# A nanobody on the helical face of a UPF0342 protein

The binder covered a largely helical surface of the UPF0342 protein HMPREF9707_00361 from Falseniella ignava, where a nonpolar patch lay among acidic and polar side chains. All structures and binding effects described here were computed, and none was measured.

Target sequence: MSDTNIYDTANQLEREIRESSQYNALKEAFERIQANETSKKLFEEFSELNVKLQSQQVSGQEMEEADLEKIQALTEQVGLDELISDLILKEQQMSYLINDLNRVITQPLSDLYHK

Starting nanobody, numbered sequentially along the chain: QVQLQESGGGLVQAGGSLRLSCAASERLSNLYAVGWFRQGPGKEREFAAAISLSGGSTYYADSVKGRFTISRDNDKNTVYLQMNSLKPDDTAVYYCAAAERGLFFTDLFRLKYDYWGQGTQVTVSS

Predicted complex (target, then binder):
């Protein structure tokens, strides 16, 4: 029986991610949105309208014209909001970290199927 | 990987009520939304109701609005569909489906119902 448990190693990685500069920058960006009522409301409205529209789209249900105009306007407002734009940039940096970790984790499968 | 199991279907007289349950294999906090969809005999699958698990908002198709209520129990990892004033036209296989919470806010641009239950039959007799 191995003294090293793959899940113990995964839990250690999770702790190190929480300490990473990428995670903490993302966390701070999110907290700034939650503390700003304008950005928070925009973030929530955009998120909620997307749930409605995606649910309708699954069944091929036609979307209301007012909702299509609203999601277009909210998307533009999201792109102009400084706090939400900062969040998106921090998400990109976090995404790079996750992708790099995934490449390490999946290297054995890549090795098996690709020389 | 999210597994969903519907229950609570059956045969009911017009005007009656049923409550469907959708038990999830993960915490509801890991899901972005849960929806109920239905497919009647010879018909396309259609949206019935959805609940946003991030904001708690509920959405209903016009055909069920005022008669159906979607709700959740976070402790049981379960979403419910209370169906009242049932009509023969409500006869369908009812599916629950889930959209998994993405890692990032930008995943909302690609939000999809990727996980589906097996369905539960609801039959409303006249």

Initially, the binder's CDR2 hydrogen-bonded to target Glu48, while its framework and Tyr113 covered target Ser55 and Val58. CDR3 reached the target's nonpolar patch around Phe43 and Phe46, and its backbone bonded to target Glu91. Each step altered the best design so far, called the template.

## CDR3 and its neighbours

In step 1, introducing Phe104Met/Tyr113His greatly decreased predicted affinity. Binder Phe104 had rested against target Glu91, Met94 and Ser95, while Tyr113 had covered Gln54, Ser55 and Val58 and hydrogen-bonded to Ser55. The variant could not be placed reliably, perhaps because two broad aromatic contacts changed at once.

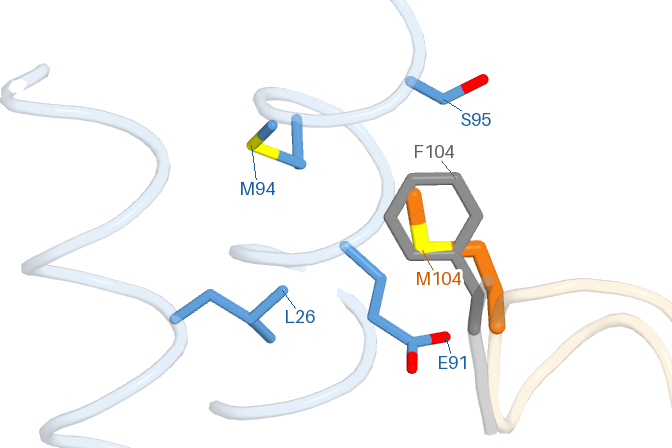
Phe104Met near target Glu91, Met94 and Ser95, with the old side chain gray, the new one orange and target residues blue. Dashes in these pictures mark polar contacts in a single prediction; only those that persist from model to model count as bonds in the text.

With Gly55Tyr/Thr106Ser in step 2, the binder was expected to bind more tightly. In CDR2, Tyr55 replaced a backbone bond to target Glu48 with ring contacts along Glu44 and Glu48, though binder Ser54 also lost its Glu48 bond. In CDR3, Ser106 gave up contact with target Ile88 but added a second hydrogen bond to Glu91. Either substitution could have supplied the gain, and the pair became the template.

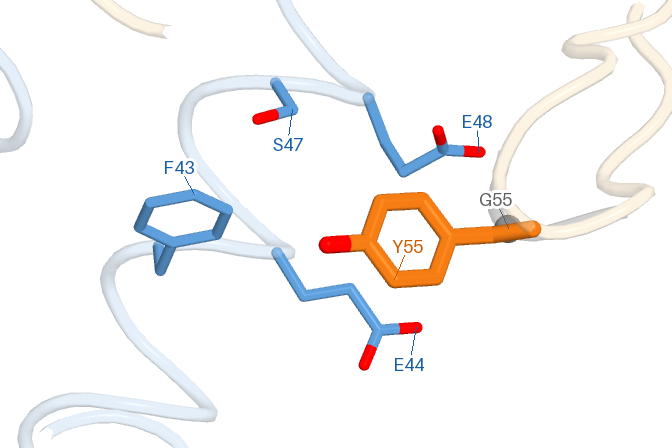
Gly55Tyr beside target Glu44 and Glu48.

The Phe105Leu/Phe109Arg change in step 3 badly hurt modelled binding. Binder Phe105 had nestled among target Phe43, Phe46, Ile84, Leu87 and Ile88, with Phe109 also against Phe46. No dependable complex emerged; a smaller side chain and a new charge probably suited this oily patch poorly.

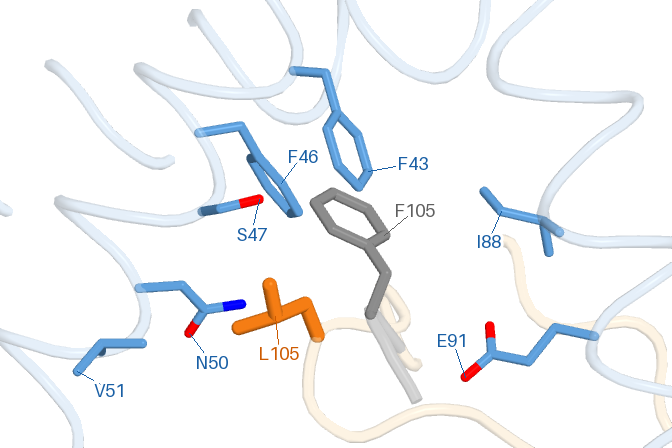
Phe105Leu near target Phe43, Phe46 and Ile88.

## CDR2 and the acidic pair

Step 4 introduced Ala50Ser/Tyr55Glu, which sharply lowered predicted affinity. Binder Ala50 had only grazed target Ser55, whereas Tyr55 had lain along Glu44 and Glu48. The variant's position was uncertain, but a third carboxylate would plausibly be repelled by that pair.

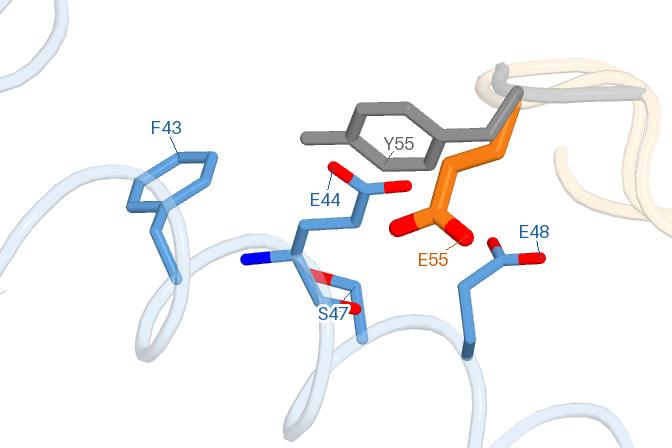
Tyr55Glu beside target Glu44 and Glu48, with the variant laid onto the earlier pose.

With Tyr55Trp/Phe109Ile in step 5, the binder was expected to bind far less tightly. Trp55 touched target Phe43, Glu44 and Ser47 and bonded to Glu44, but left Glu48, as did binder Ser52. Ile109 only brushed target Phe46, where the ring had sat. These losses may have outweighed the tryptophan's new contacts.

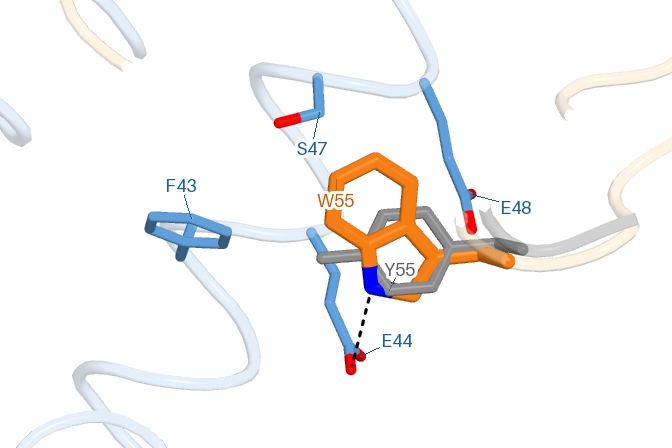
Tyr55Trp near target Phe43, Glu44 and Ser47.

The Tyr55Gly/Lys112Gln change in step 6 hurt predicted binding. Gly55 regained its backbone bond to target Glu48 but surrendered the ring contacts. Binder position 112 went from no lasting contact to a faint one with target Gln54, so removal of the tyrosine was the likelier cause.

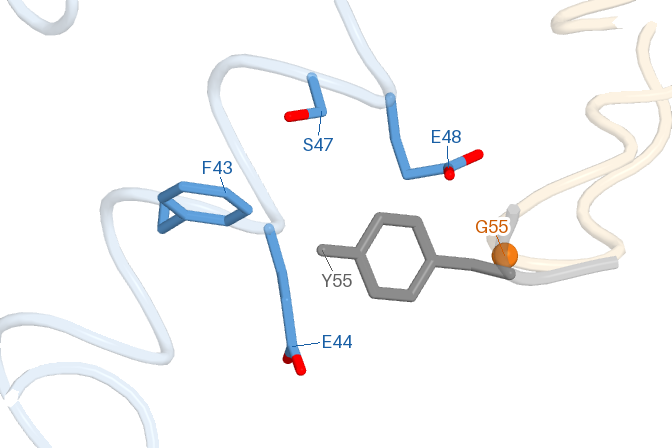
Tyr55Gly beside target Glu44 and Glu48.

In step 7, Tyr55Arg/Ser106Thr greatly reduced computed affinity. Arg55 still lay along both target glutamates and formed a salt bridge with Glu44. Thr106 lost the extra Glu91 bond and regained target Ile88, which binder Phe105 left. The contacts did not fully explain so large a drop, but complementary charge was evidently not enough.

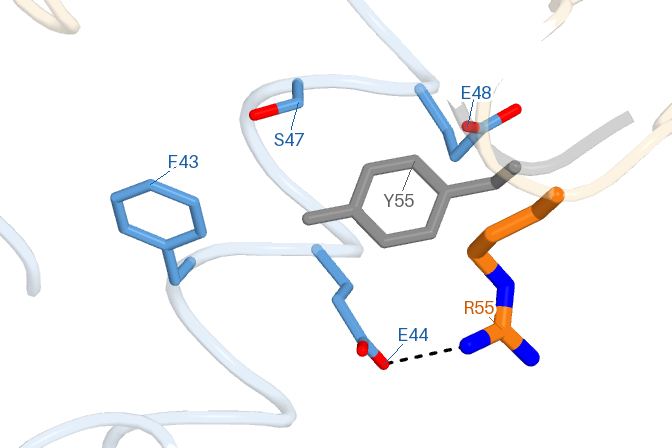
Tyr55Arg beside target Glu44 and Glu48.

## Aromatic contacts and hydrogen bonds across the face

With Phe105Gln/Tyr113Asn in step 8, much weaker binding was expected. Polar amides replaced the binder rings that had occupied the target's nonpolar patch and covered Val58. The complex could not be modelled reliably, consistent with a need for hydrophobic bulk at one or both sites.

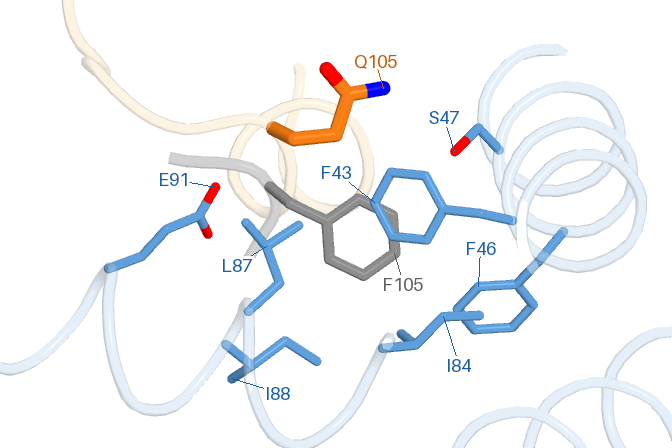
Phe105Gln among target Phe43, Phe46, Leu87 and Ile88.

The Ser57Pro/Tyr113His change in step 9 was very damaging to predicted binding, again leaving no trustworthy arrangement. Proline removed the hydroxyl of a binder residue that had bonded to target Glu48, and it may have strained CDR2. Histidine offered less surface than tyrosine toward target Ser55 and Val58.

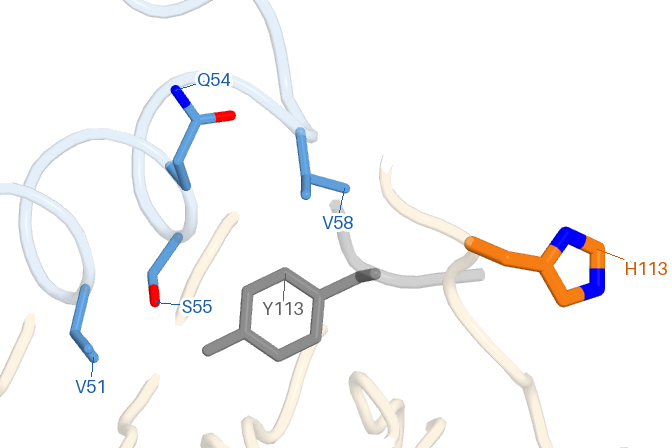
Tyr113His near target Gln54, Ser55 and Val58, with the variant laid onto the earlier pose.

Introducing Ser52Gly/Ser106Arg in step 10 decreased modelled affinity. Gly52 lost serine's bond to target Glu48 and most of its contact with Val51. Arg106 kept the backbone bond to target Glu91 but exchanged the second one for a bond to Ser95. Weaker anchoring to either glutamate could have been responsible.

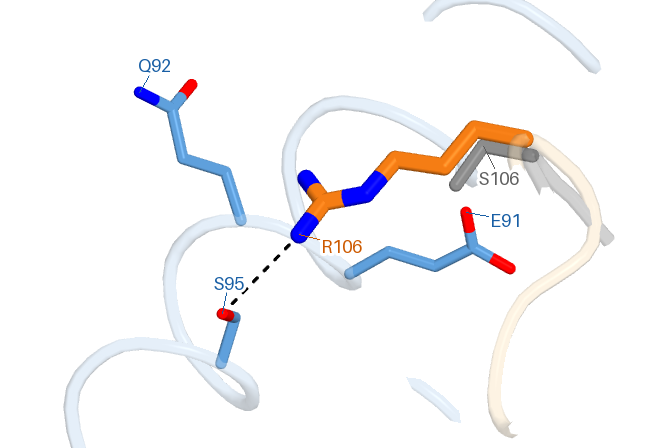
Ser106Arg near target Glu91, Gln92 and Ser95.

With Tyr32His/Ser106Arg in step 11, the binder was expected to bind less tightly. In CDR1, His32 met target Val51 more fully than the template's tyrosine had. Arg106 bonded to target Gln92 and Ser95, again without the second Glu91 bond. This repeated pattern suggested that a short hydroxyl side chain suited the site better.

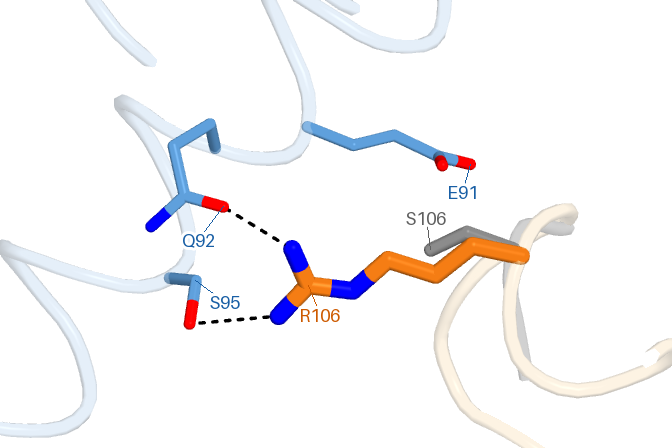
Ser106Arg near target Glu91, Gln92 and Ser95.

## The seating of CDR3 and the flanking tyrosines

The Leu108Gln/Leu111Pro change in step 12 helped predicted binding, and both substitutions entered the template. Binder residue 108 left target Phe46 and Ser47 to hydrogen-bond with Asn99, while residue 111 traded side-chain contact with Gln54 for a backbone bond. The loop also shifted: binder Leu103 took over target Glu91 and Met94, and Phe104 moved to Phe43 and Phe46. Proline may have stabilized this arrangement, although its contribution was not isolated.

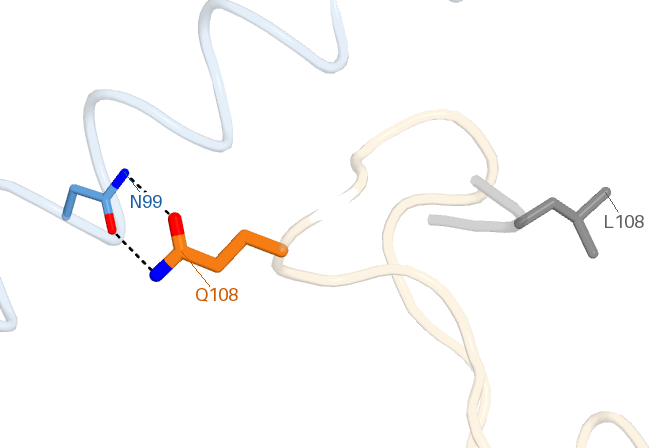
Leu108Gln near target Asn99, with the old binder laid onto the new pose.

In step 13, Tyr55Trp/Tyr113Met strongly decreased predicted affinity, and no reliable placement was found. Tryptophan enlarged the binder ring beside target Glu44 and Glu48, while flexible methionine replaced the flat surface over Ser55 and Val58. Either could have spoiled the fit.

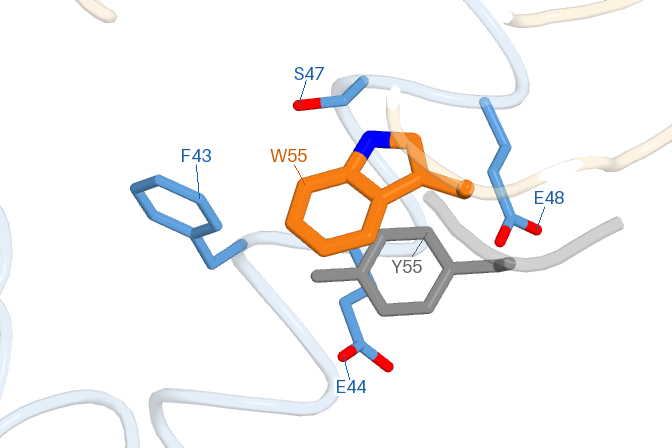
Tyr55Trp beside target Glu44 and Glu48.

With Tyr32Asn/Tyr55Arg in step 14, the binder was expected to bind far more weakly. Binder Tyr32 had touched target Val51 and bonded to the Ser47 backbone, and Tyr55 had covered the acidic pair. The variant's position was unresolved, possibly because polar side chains could not replace those ring surfaces.

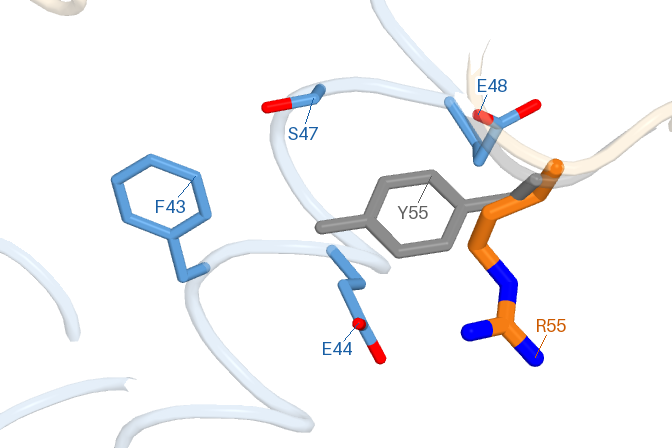
Tyr55Arg beside target Glu44 and Glu48.

The Phe104Leu/Tyr113Phe change in step 15 was roughly neutral for predicted binding, so the template stayed. Leu104 retained target Phe43, Phe46, Ser47 and the Glu91 backbone bond, losing only Asn50. Phe113 lost the hydrogen bond to target Ser55 but covered Gln54, Ser55 and Val58. Its six-membered ring therefore seemed more important than the hydroxyl.

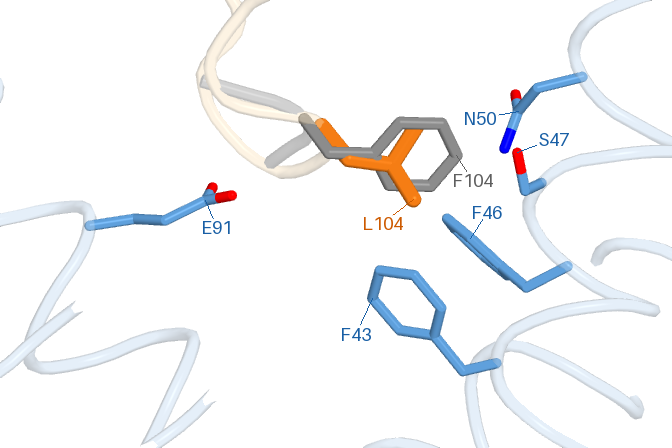
Phe104Leu near target Phe43, Phe46 and Ser47.

Introducing Tyr59Phe/Phe104Thr in step 16 greatly decreased computed affinity. Phe59 stayed against target Val51 and Lys52 but lost the bond to the Glu48 backbone. Thr104 left the nonpolar patch and merely skimmed target Glu91 and Ser95, while binder Leu103 also lost contacts. Unlike leucine, threonine was probably too small and polar, though the missing hydroxyl at 59 may have contributed.

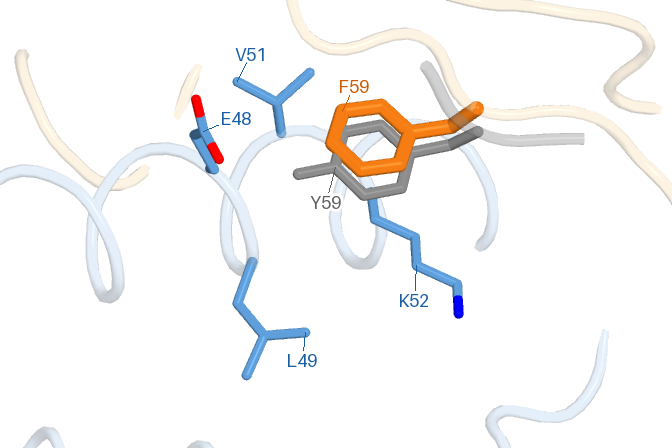
Tyr59Phe near target Glu48, Val51 and Lys52.

With Tyr32Phe/Gln108Ser in step 17, tighter binding was expected, and the pair was kept. Phe32 retained target Val51 but released the Ser47 backbone, while Ser108 bonded to Ser47 in place of Asn99. Binder Tyr59 gained another bond to target Glu48, and Phe104 returned to Glu91 and Met94, displacing Leu103. The benefit may have come from this overall reseating.

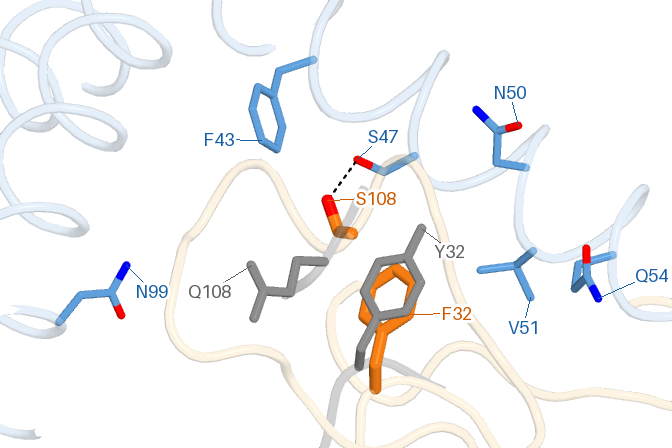
Tyr32Phe and Gln108Ser near target Ser47, Val51 and Asn99.

## The interface as a whole

The step 17 design was the best overall, with a confidently modelled interface and far stronger predicted binding than the start. It carried Tyr32Phe/Gly55Tyr/Thr106Ser/Leu108Ser/Leu111Pro.

Final sequence: QVQLQESGGGLVQAGGSLRLSCAASERLSNLFAVGWFRQGPGKEREFAAAISLSYGSTYYADSVKGRFTISRDNDKNTVYLQMNSLKPDDTAVYYCAAAERGLFFSDSFRPKYDYWGQGTQVTVSS

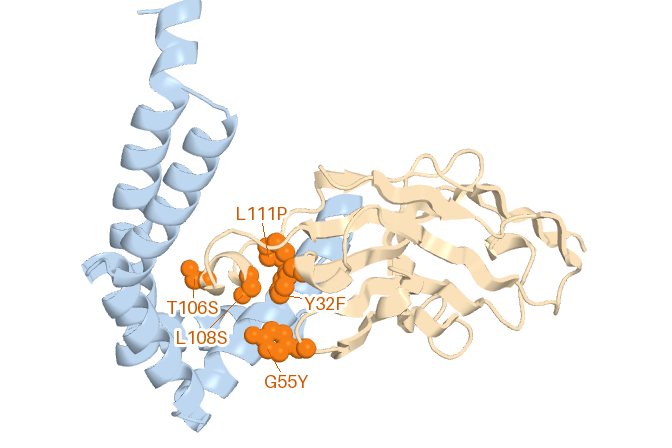
The final complex, with the target pale blue, the binder pale orange and side chains differing from the start as orange spheres.

The predictions favored large hydrophobic side chains in CDR3: phenylalanines at binder positions 105 and 109 for the target patch around Phe43, and phenylalanine or, in one template, leucine at 104. They also favored a six-membered ring at 113 over target Ser55 and Val58, tyrosine at 55 along Glu44 and Glu48, and phenylalanine at 32 against Val51. Binder hydroxyls supplied the polar anchors, with Ser52, Ser57 and Tyr59 bonding to target Glu48, Ser106 to Glu91 and Ser108 to Ser47. Pro111 fitted against target Asn50, Val51 and Gln54.

The models argued against small or polar replacements for the CDR3 rings, loss of the hydroxyls around Glu48, and charged residues or tryptophan at 55. Arginine at 55 or 106 brought no predicted gain despite the nearby glutamates. Because substitutions always came in pairs, these preferences remained inferences about individual positions.